User: What surface of the target does this antibody Fv cover? The target is shikimate kinase from an unclassified Mesorhizobium, possibly just one domain of it.

Target: MDEKPAKAPTGAPGRVPPAIVVMGVAGCGKSAVGTALAAALGALFIEGDKLHPPENVARMASGQPLTDQLREGWLDAIGERIALSAAQGQGVVAACSALK

Starting Fv: VH: EVQLQESGPSLVKPSQTLSLTCSVTGDSVAKRSWSWIRKFPGNKLEYMGYIFDTGDTYYHPSLKSRISITRDTSKNQYYLQLNSVTTEDTATYYCARFNMSYWGQGTSVTVSS VL: DIVLTQSPATLSVTPGDSVSLSCRASQSVSIMLHWYQQKSHESPRLLIKYAGIRMSGIPSRFSGSGSGTDFTLSINSVETEDFGMYFCQQSLSALPTFGGGTKLEIK

Co-folded model of the target and the binder:
């Protein structure tokens, strides 16, 4: 899924935009914390769990744990979104499950 | 299989422009994000910048006045241009895919009179 | 910039020893921390991504742990081919940064 971030107000001139990853198990409130933190910082919120490719979603729905390779691909997608947002001058908060 | 290969001059004079090419096989330059990294004498690694699949770029703040990363998708290549080089730009230069699993072999560049 | 401090700068061991290499970040990088090996005249080789994901083809004697600011690369029973430089790298910020490296050398 390819969701483009909305352009938000830029931070202070000459500062690196903040990048924060909020980790936790599913259902721990990381998305609520992440959303609130993003709002407080004027940053984009990225729901990392929504960046799973369809095959990862299907595997988790069937009760099978993700392999390291499948998690790597998912984390790469999150990392690329963070990097692109920063390149556009936009801070970012990403929520990311600590599933294994 | 994805392979990256750097090419360009091994010697550049101070104040000149360093121009390097990364040739990519086994993957599409247009569909991925790509980076340039360099290693100085003394084993210090520096991420110079990258070009996203969108064509947007991002550069190390200390380099952005003199660096350019571009691509030619028809040749499946991307490029580094570094203007106004000094001896402090002497390094081994690497191209690499954004996910860092694939690196070129590196090309040694000396900046000297 | 996020500064990564690696320690020790040099680690002298004999084959068969088990070692731990440290990387400390100046601010939290969550799990966005990666480890590379670089031998003389070679490109960096990615060993571990995202603190603990071992790359395909990397021997199981290599493992990574940590999150936030403190990270460790462990090598159980060092082999002669393991000597070389080890770098950590963070990818949380817009511009990734590398640590200064740890040289693993034969005692």
């Amino acid at each position: 899924m390819d969701e483009k971030p909305a352009k938000a107000p830029t931070g202070a001139p000459g500062r690196v935009p903040p990048a924060i990853v909020v980790m936790g198990v599913a259902g721990c409130g990381k998305s609520a914390v992440g959303t609130a933190l993003a709002a407080a910082l004027g940053a984009l919120f990225i729901e990392g769990d929504k960046l799973h490719p369809p095959e990862n979603v299907a595997r988790m729905a069937s009760g099978q744990p993700l392999t390291d390779q499948l998690r790597e691909g998912w984390l790469d997608a999150i990392g690329e979104r963070i990097a692109l947002s920063a390149a556009q001058g936009q801070g970012v908060v990403a929520a990311c499950s600590a599933l294994k | 299989e994805v392979q990256l290969q750097e090419s360009g001059p091994s010697l550049v004079k101070p104040s000149q422009t360093l121009s390097l090419t990364c040739s990519v096989t086994g993957d599409s330059v247009a569909k991925r994000s790509w980076s340039w990294i360099r290693k100085f004498p003394g084993n210090k690694l520096e991420y110079m910048g990258y070009i996203f699949d969108t064509g947007d770029t991002y550069y190390h703040p200390s380099l952005k006045s003199r660096i350019s990363i571009t691509r030619d998708t028809s040749k499946n290549q991307y490029y580094l241009q570094l203007n106004s080089v000094t001896t402090e730009d002497t390094a081994t230069y690497y191209c690499a895919r954004f996910n860092m699993s694939y690196w070129g072999q590196g090309t040694s560049v000396t900046v000297s009179s | 910039d996020i500064v990564l401090t690696q320690s020790p700068a040099t680690l002298s061991v004999t084959p068969g020893d088990s070692v731990s290499l440290s990387c400390r970040a100046s601010q939290s990088v969550s799990i966005m921390l990666h480890w590379y090996q670089q031998k003389s005249h070679e490109s960096p080789r990615l060993l571990i991504k995202y603190a603990g994901i071992r790359m395909s083809g990397i021997p199981s004697r290599f493992s990574g742990s940590g999150s936030g600011t403190d990270f460790t690369l462990s090598i159980n029973s060092v082999e002669t081919e393991d000597f070389g430089m080890y770098f950590c790298q963070q990818s949380l910020s817009a511009l990734p940064t590398f640590g200064g490296g740890t040289k693993l050398e034969i005692k």

Model: It covers a helical stretch from Asp68 to Gln88, rich in acidic and nonpolar residues, and a neighbouring strand bearing Ala19, Val21 and Met23. All structures and outcomes here come from a prediction model and may not match real binding.

H: and L: mark the heavy and light chains, each numbered sequentially; target residues have no prefix. Each step edits the best design so far, the parent, and is compared with it.

User: What does H:Asp53Glu/L:Ile31Tyr do?

Model: It is expected to hurt. In CDR-H2, glutamate keeps a negative charge near Glu80. In CDR-L1, tyrosine still touches Met23 but trades Leu75 for Leu99. The likely repulsion remains while a helix contact goes, and the starting design stays the parent.

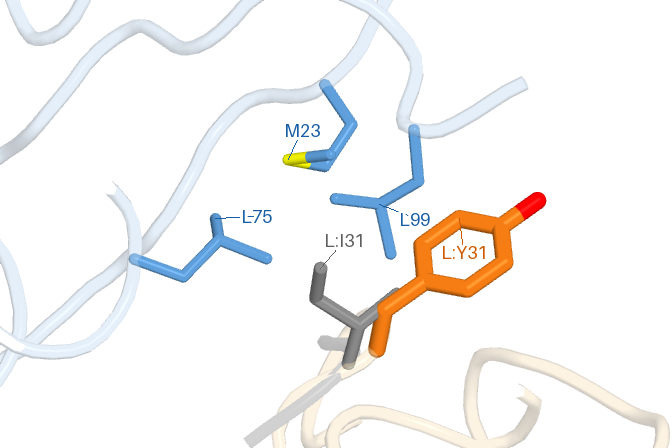
L:Ile31Tyr near Met23, Leu75 and Leu99, with the old side chain gray, the new one orange and the target blue. Each close-up shows one of several predicted models, with close polar atoms joined by dashes; only those that persist from model to model count as bonds in the text.

User: And H:Asp56Leu/H:Phe98Tyr?

Model: This is a better predicted binder and becomes the parent. H:Asp56 in CDR-H2 only grazes Leu84 and Gln88, whereas leucine rests against Gln88. In CDR-H3, tyrosine keeps phenylalanine's packing on Glu80 and Ala83 and hydrogen-bonds to the Gly79 backbone. Either edit could be responsible.

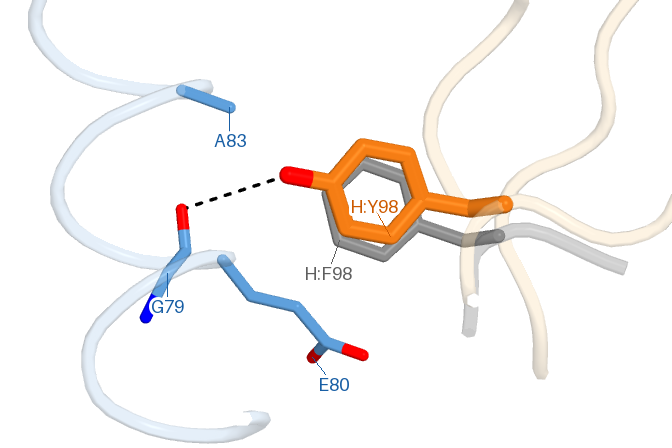
H:Phe98Tyr with Gly79, Glu80 and Ala83.

User: How about H:Phe52Tyr/L:Ile53Phe?

Model: It underperforms badly in silico and is dropped. In the parent, H:Phe52 in CDR-H2 covers nonpolar Ala83, Leu84 and Ala87, while L:Ile53 in CDR-L2 lies against Asp68, Arg71 and Glu72. Both replacements are larger and may crowd the helix, but the variant cannot be placed reliably.

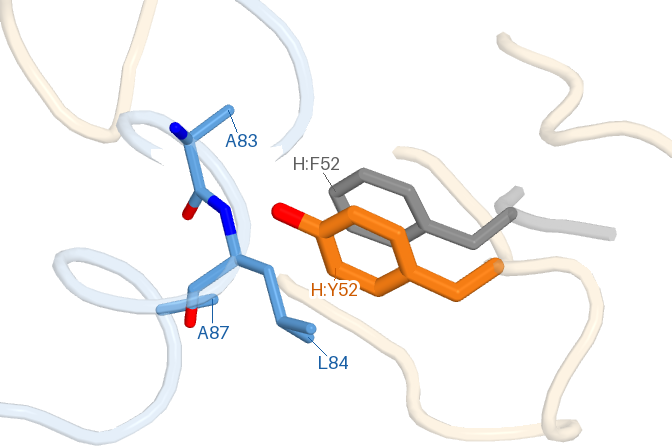
H:Phe52Tyr with Ala83, Leu84 and Ala87.

User: What comes of H:Asn99Ser/L:Tyr50Leu?

Model: It is predicted to impair binding severely, so the parent stays. L:Tyr50 in CDR-L2 lies along Glu72, Leu75 and Asp76, hydrogen-bonding to Asp76 and the backbones of Leu75 and Asp76. Leucine merely brushes Leu75.

The Fv shifts, losing the Gly79 bond and CDR-L1 contacts with Val21 and Leu75. Closer packing on Asp76 by H:Ser99 in CDR-H3, and new salt bridges from H:Arg32 and H:Arg97, do not compensate.

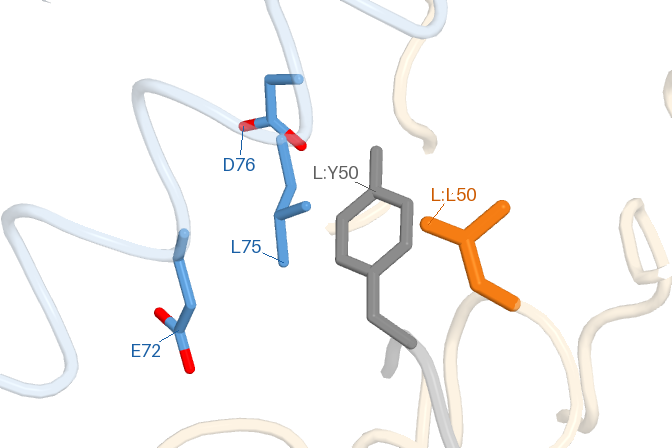
L:Tyr50Leu with Glu72, Leu75 and Asp76.

User: What about H:Phe52Arg/L:Ser30Gly?

Model: The result is a much poorer predicted binder, with no dependable placement, and is discarded. Arginine puts a charge where phenylalanine covers a nonpolar patch, and glycine removes the CDR-L1 side chain touching Val21. Both are plausible costs.

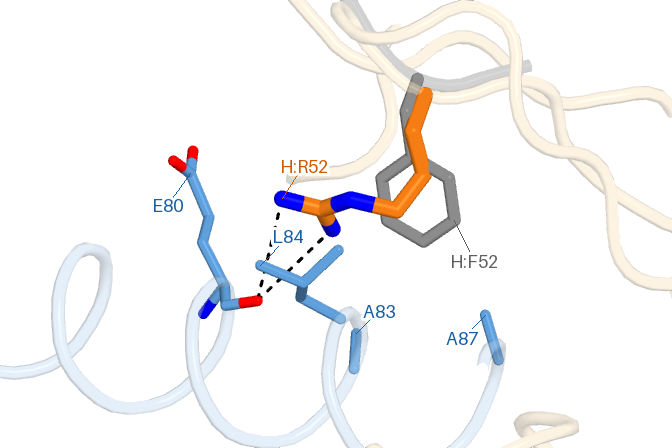
H:Phe52Arg with Glu80, Ala83, Leu84 and Ala87.

User: And H:Leu56Arg/H:Ser101Phe?

Model: These are expected to hurt greatly and are not kept. The leucine against Gln88 becomes long and charged, and a CDR-H3 serine skimming Glu72 becomes bulky. The modelled complex is too uncertain to show which matters.

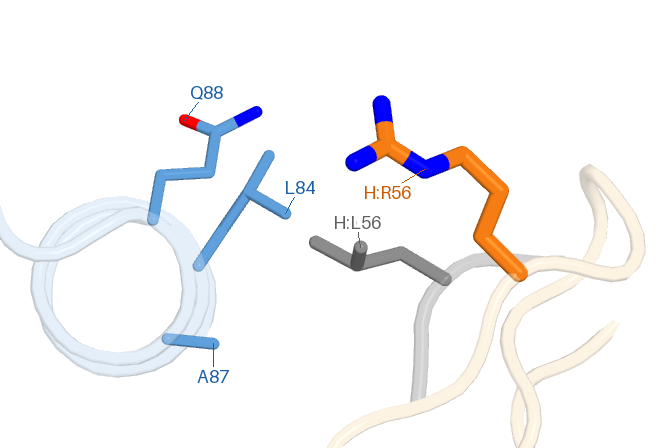
H:Leu56Arg laid onto the parent's pose, with Leu84, Ala87 and Gln88.

User: How does L:Tyr50His/L:Leu92Val fare?

Model: It underperforms by a wide margin in silico, leaving the parent unchanged. Histidine touches Leu75 but makes none of tyrosine's hydrogen bonds. In CDR-L3, L:Leu92 sits against Ala19 and Ile82, which the shorter valine hardly reaches. L:Ile53 also loses Arg71.

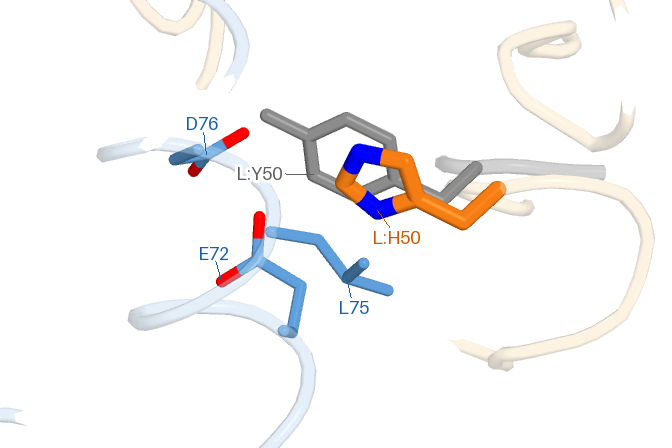
L:Tyr50His with Glu72, Leu75 and Asp76.

User: What of L:Tyr50Phe/L:Leu92Ser?

Model: Binding is predicted to be heavily impaired, and the pair is set aside. Phenylalanine lacks tyrosine's hydrogen-bonding hydroxyl, and serine offers little nonpolar surface to Ala19 and Ile82. With no trustworthy pose, these explanations remain inferences.

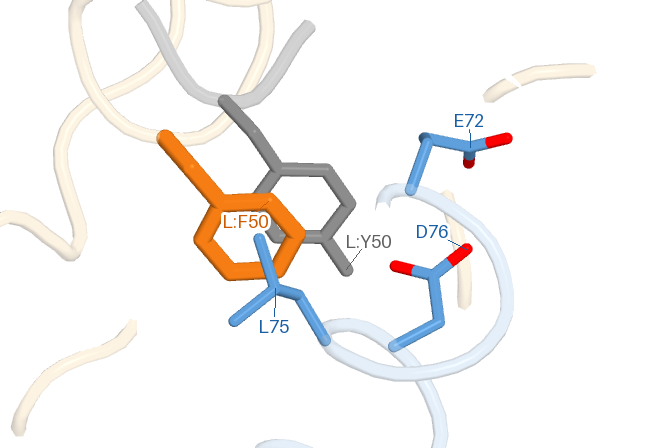
L:Tyr50Phe with Glu72, Leu75 and Asp76.

User: What does L:Ile53Lys do alone?

Model: It gives a far poorer predicted binder, so isoleucine stays. Lysine might seem suited to Asp68 and Glu72, but Arg71 is there too, and no convincing complex emerges. Isoleucine's compact, branched shape may matter more here than charge pairing.

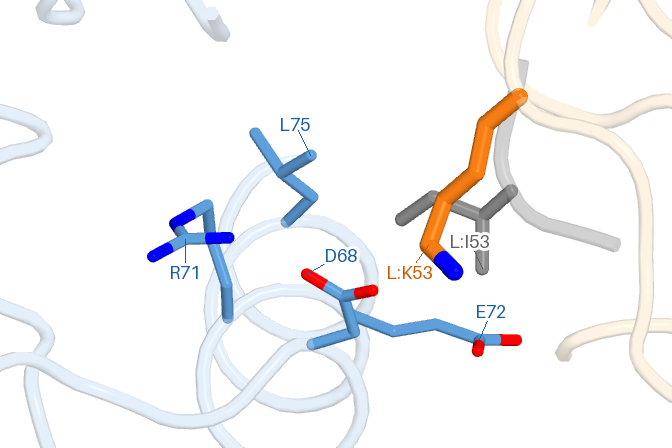
L:Ile53Lys with Asp68, Arg71, Glu72 and Leu75.

User: And H:Phe52Val/L:Ile53Gln?

Model: This is expected to hurt a great deal and is not carried forward. Valine has less surface for Ala83, Leu84 and Ala87, and glutamine replaces isoleucine with a flexible polar chain. Both could loosen the packing, though the pose is too uncertain to tell.

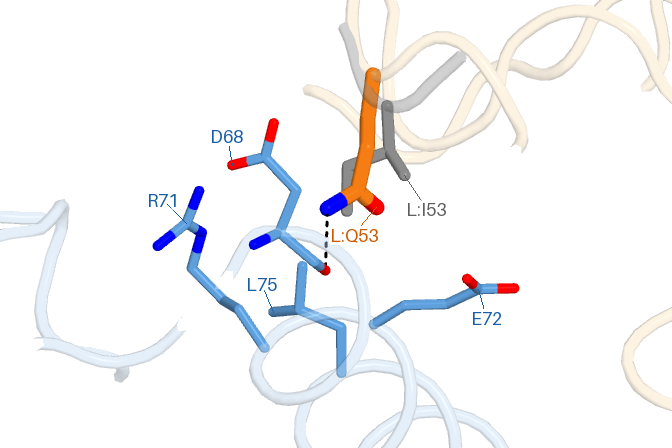
L:Ile53Gln with Asp68, Arg71, Glu72 and Leu75.

User: What happens with H:Ser101Thr/L:Leu92Gln?

Model: It strongly underperforms the parent in silico and is dropped. Threonine, like serine, only skims Glu72. Glutamine hydrogen-bonds to the Ala19 backbone but gives up leucine's packing on Ala19 and Ile82, probably a poor trade. The Gly79 bond and L:Ala94's contact with Ala86 also disappear.

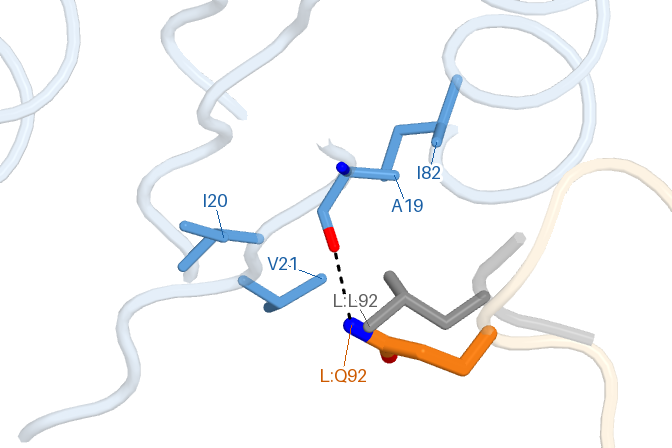
L:Leu92Gln with Ala19, Val21 and Ile82.

User: How about L:Lys49Ile/L:Leu92Phe?

Model: The pair is predicted to impair binding sharply, and the parent stands. The framework residue L:Lys49 forms salt bridges with Glu72 and Asp76, which isoleucine cannot make. Phenylalanine may also be too bulky for leucine's place, but there is no reliable pose to check.

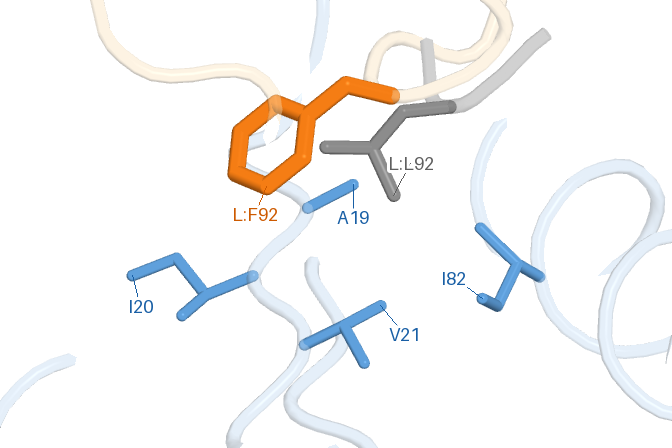
L:Leu92Phe laid onto the parent's pose, with Ala19, Val21 and Ile82.

User: And H:Leu56Phe/L:Ser30Leu?

Model: This is a poorer predicted binder and is not kept. Phenylalanine adds Leu84 and Ala87 to the Gln88 contact, and leucine touches Val21 as serine does. However, the Fv shifts and L:Ile53 loses Arg71, so the extra bulk may disturb the wider fit.

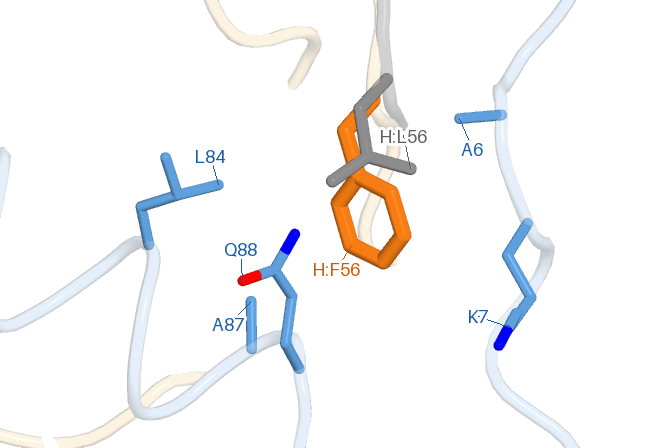
H:Leu56Phe with Leu84, Ala87 and Gln88, the old binder laid onto the new pose.

User: What does H:Asp53Tyr/L:Met32Phe do?

Model: It outperforms in silico and becomes the parent. H:Asp53 has no stable contact, whereas tyrosine lies against Glu80 without a like charge. In CDR-L1, methionine scarcely meets Gly79, while phenylalanine packs against both Gly79 and Val21. Together, these gains apparently outweigh losing H:Tyr98's bond to Gly79 and L:Ala94's packing on Ala86.

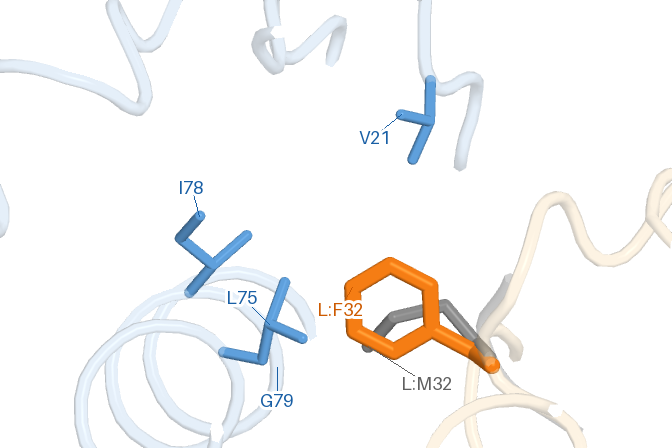
L:Met32Phe with Val21, Leu75, Ile78 and Gly79.

User: And L:Ala94Gly?

Model: It is predicted to improve binding and is carried forward. This CDR-L3 alanine now only grazes Ala86, and glycine only grazes Val16, so local contacts explain little. Elsewhere, H:Tyr58 gains Ala86 and H:Tyr98 hydrogen-bonds to the Glu80 backbone. Removing the methyl group may let the heavy chain settle closer.

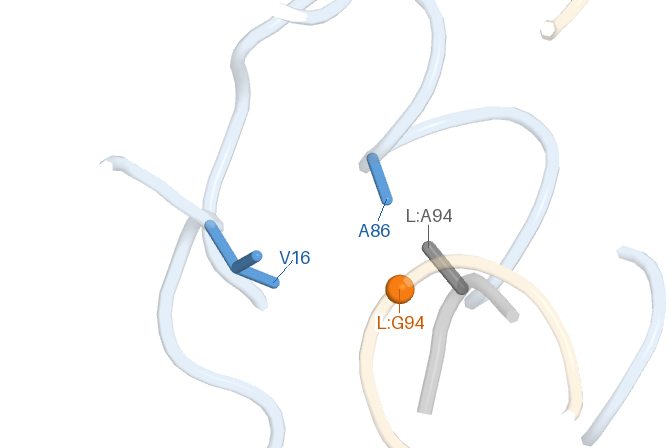
L:Ala94Gly with Val16 and Ala86.

User: What about L:Tyr50Met?

Model: It is expected to hurt, so tyrosine stays. Methionine keeps Leu75 but loses the packing on Glu72 and Asp76 and all of tyrosine's hydrogen bonds. This lone edit suggests that a nonpolar contact is not enough here, consistent with the paired leucine, histidine and phenylalanine variants.

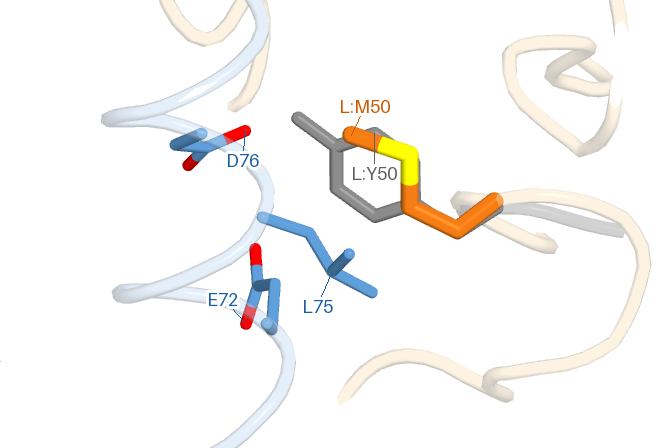
L:Tyr50Met with Glu72, Leu75 and Asp76.

User: And H:Tyr98Leu/L:Leu92Arg?

Model: They make a much poorer predicted binder and are discarded. H:Leu98 touches Glu80 but cannot form tyrosine's bond to its backbone. L:Arg92 packs and hydrogen-bonds at Ala19 yet loses Val21 and Ile82, and H:Leu56 slips off Leu84. As with glutamine, a backbone bond seems a poor substitute for nonpolar packing at L:92.

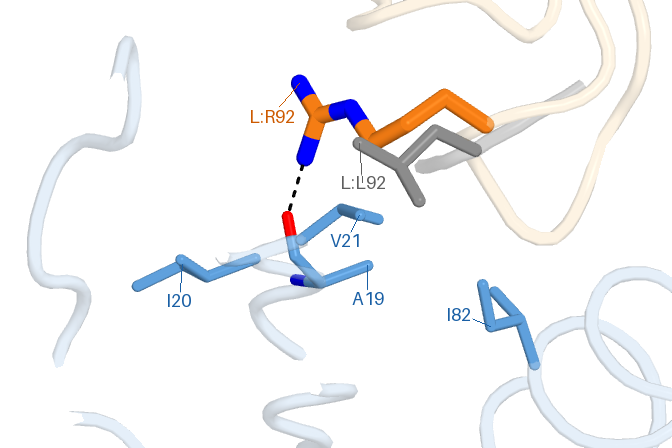
L:Leu92Arg with Ala19, Val21 and Ile82.

User: Which design is best overall?

Model: The one carrying H:Asp53Tyr/H:Asp56Leu/H:Phe98Tyr/L:Met32Phe/L:Ala94Gly. It is a far better predicted binder than the start, with a confidently modelled interface.

Its sequence: VH: EVQLQESGPSLVKPSQTLSLTCSVTGDSVAKRSWSWIRKFPGNKLEYMGYIFYTGLTYYHPSLKSRISITRDTSKNQYYLQLNSVTTEDTATYYCARYNMSYWGQGTSVTVSS VL: DIVLTQSPATLSVTPGDSVSLSCRASQSVSIFLHWYQQKSHESPRLLIKYAGIRMSGIPSRFSGSGSGTDFTLSINSVETEDFGMYFCQQSLSGLPTFGGGTKLEIK

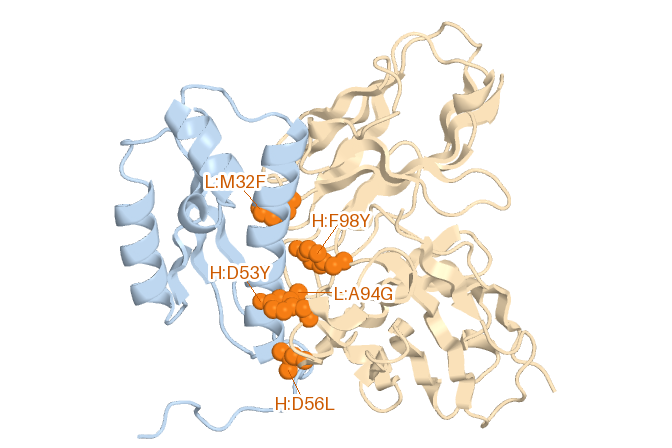
The final complex, with the target pale blue, the binder pale orange and side chains that differ from the start as orange spheres.

User: What does this target want from a binder?

Model: Around Glu72 and Asp76, the predictions favor L:Tyr50 for its ring and hydrogen bonds, L:Lys49 for salt bridges, and compact L:Ile53. At Glu80 they favor neutral partners: H:Ser33 and H:Tyr98 for hydrogen bonds, and H:Tyr53 for packing. From Ala83 to Gln88 they favor the hydrophobic cover of H:Phe52, H:Leu56 and H:Tyr58. The strand suits nonpolar L:Ile31, L:Phe32 and L:Leu92, with glycine nearby at L:94.

They disfavor replacing L:Tyr50, putting lysine at L:53 and, less certainly, placing acids near Glu80 or swapping H:Phe52 or L:Leu92 for polar or differently sized residues. Only the preferences at L:50, L:53 and L:94 rest on single edits; the rest are inferred from paired edits and modelled contacts.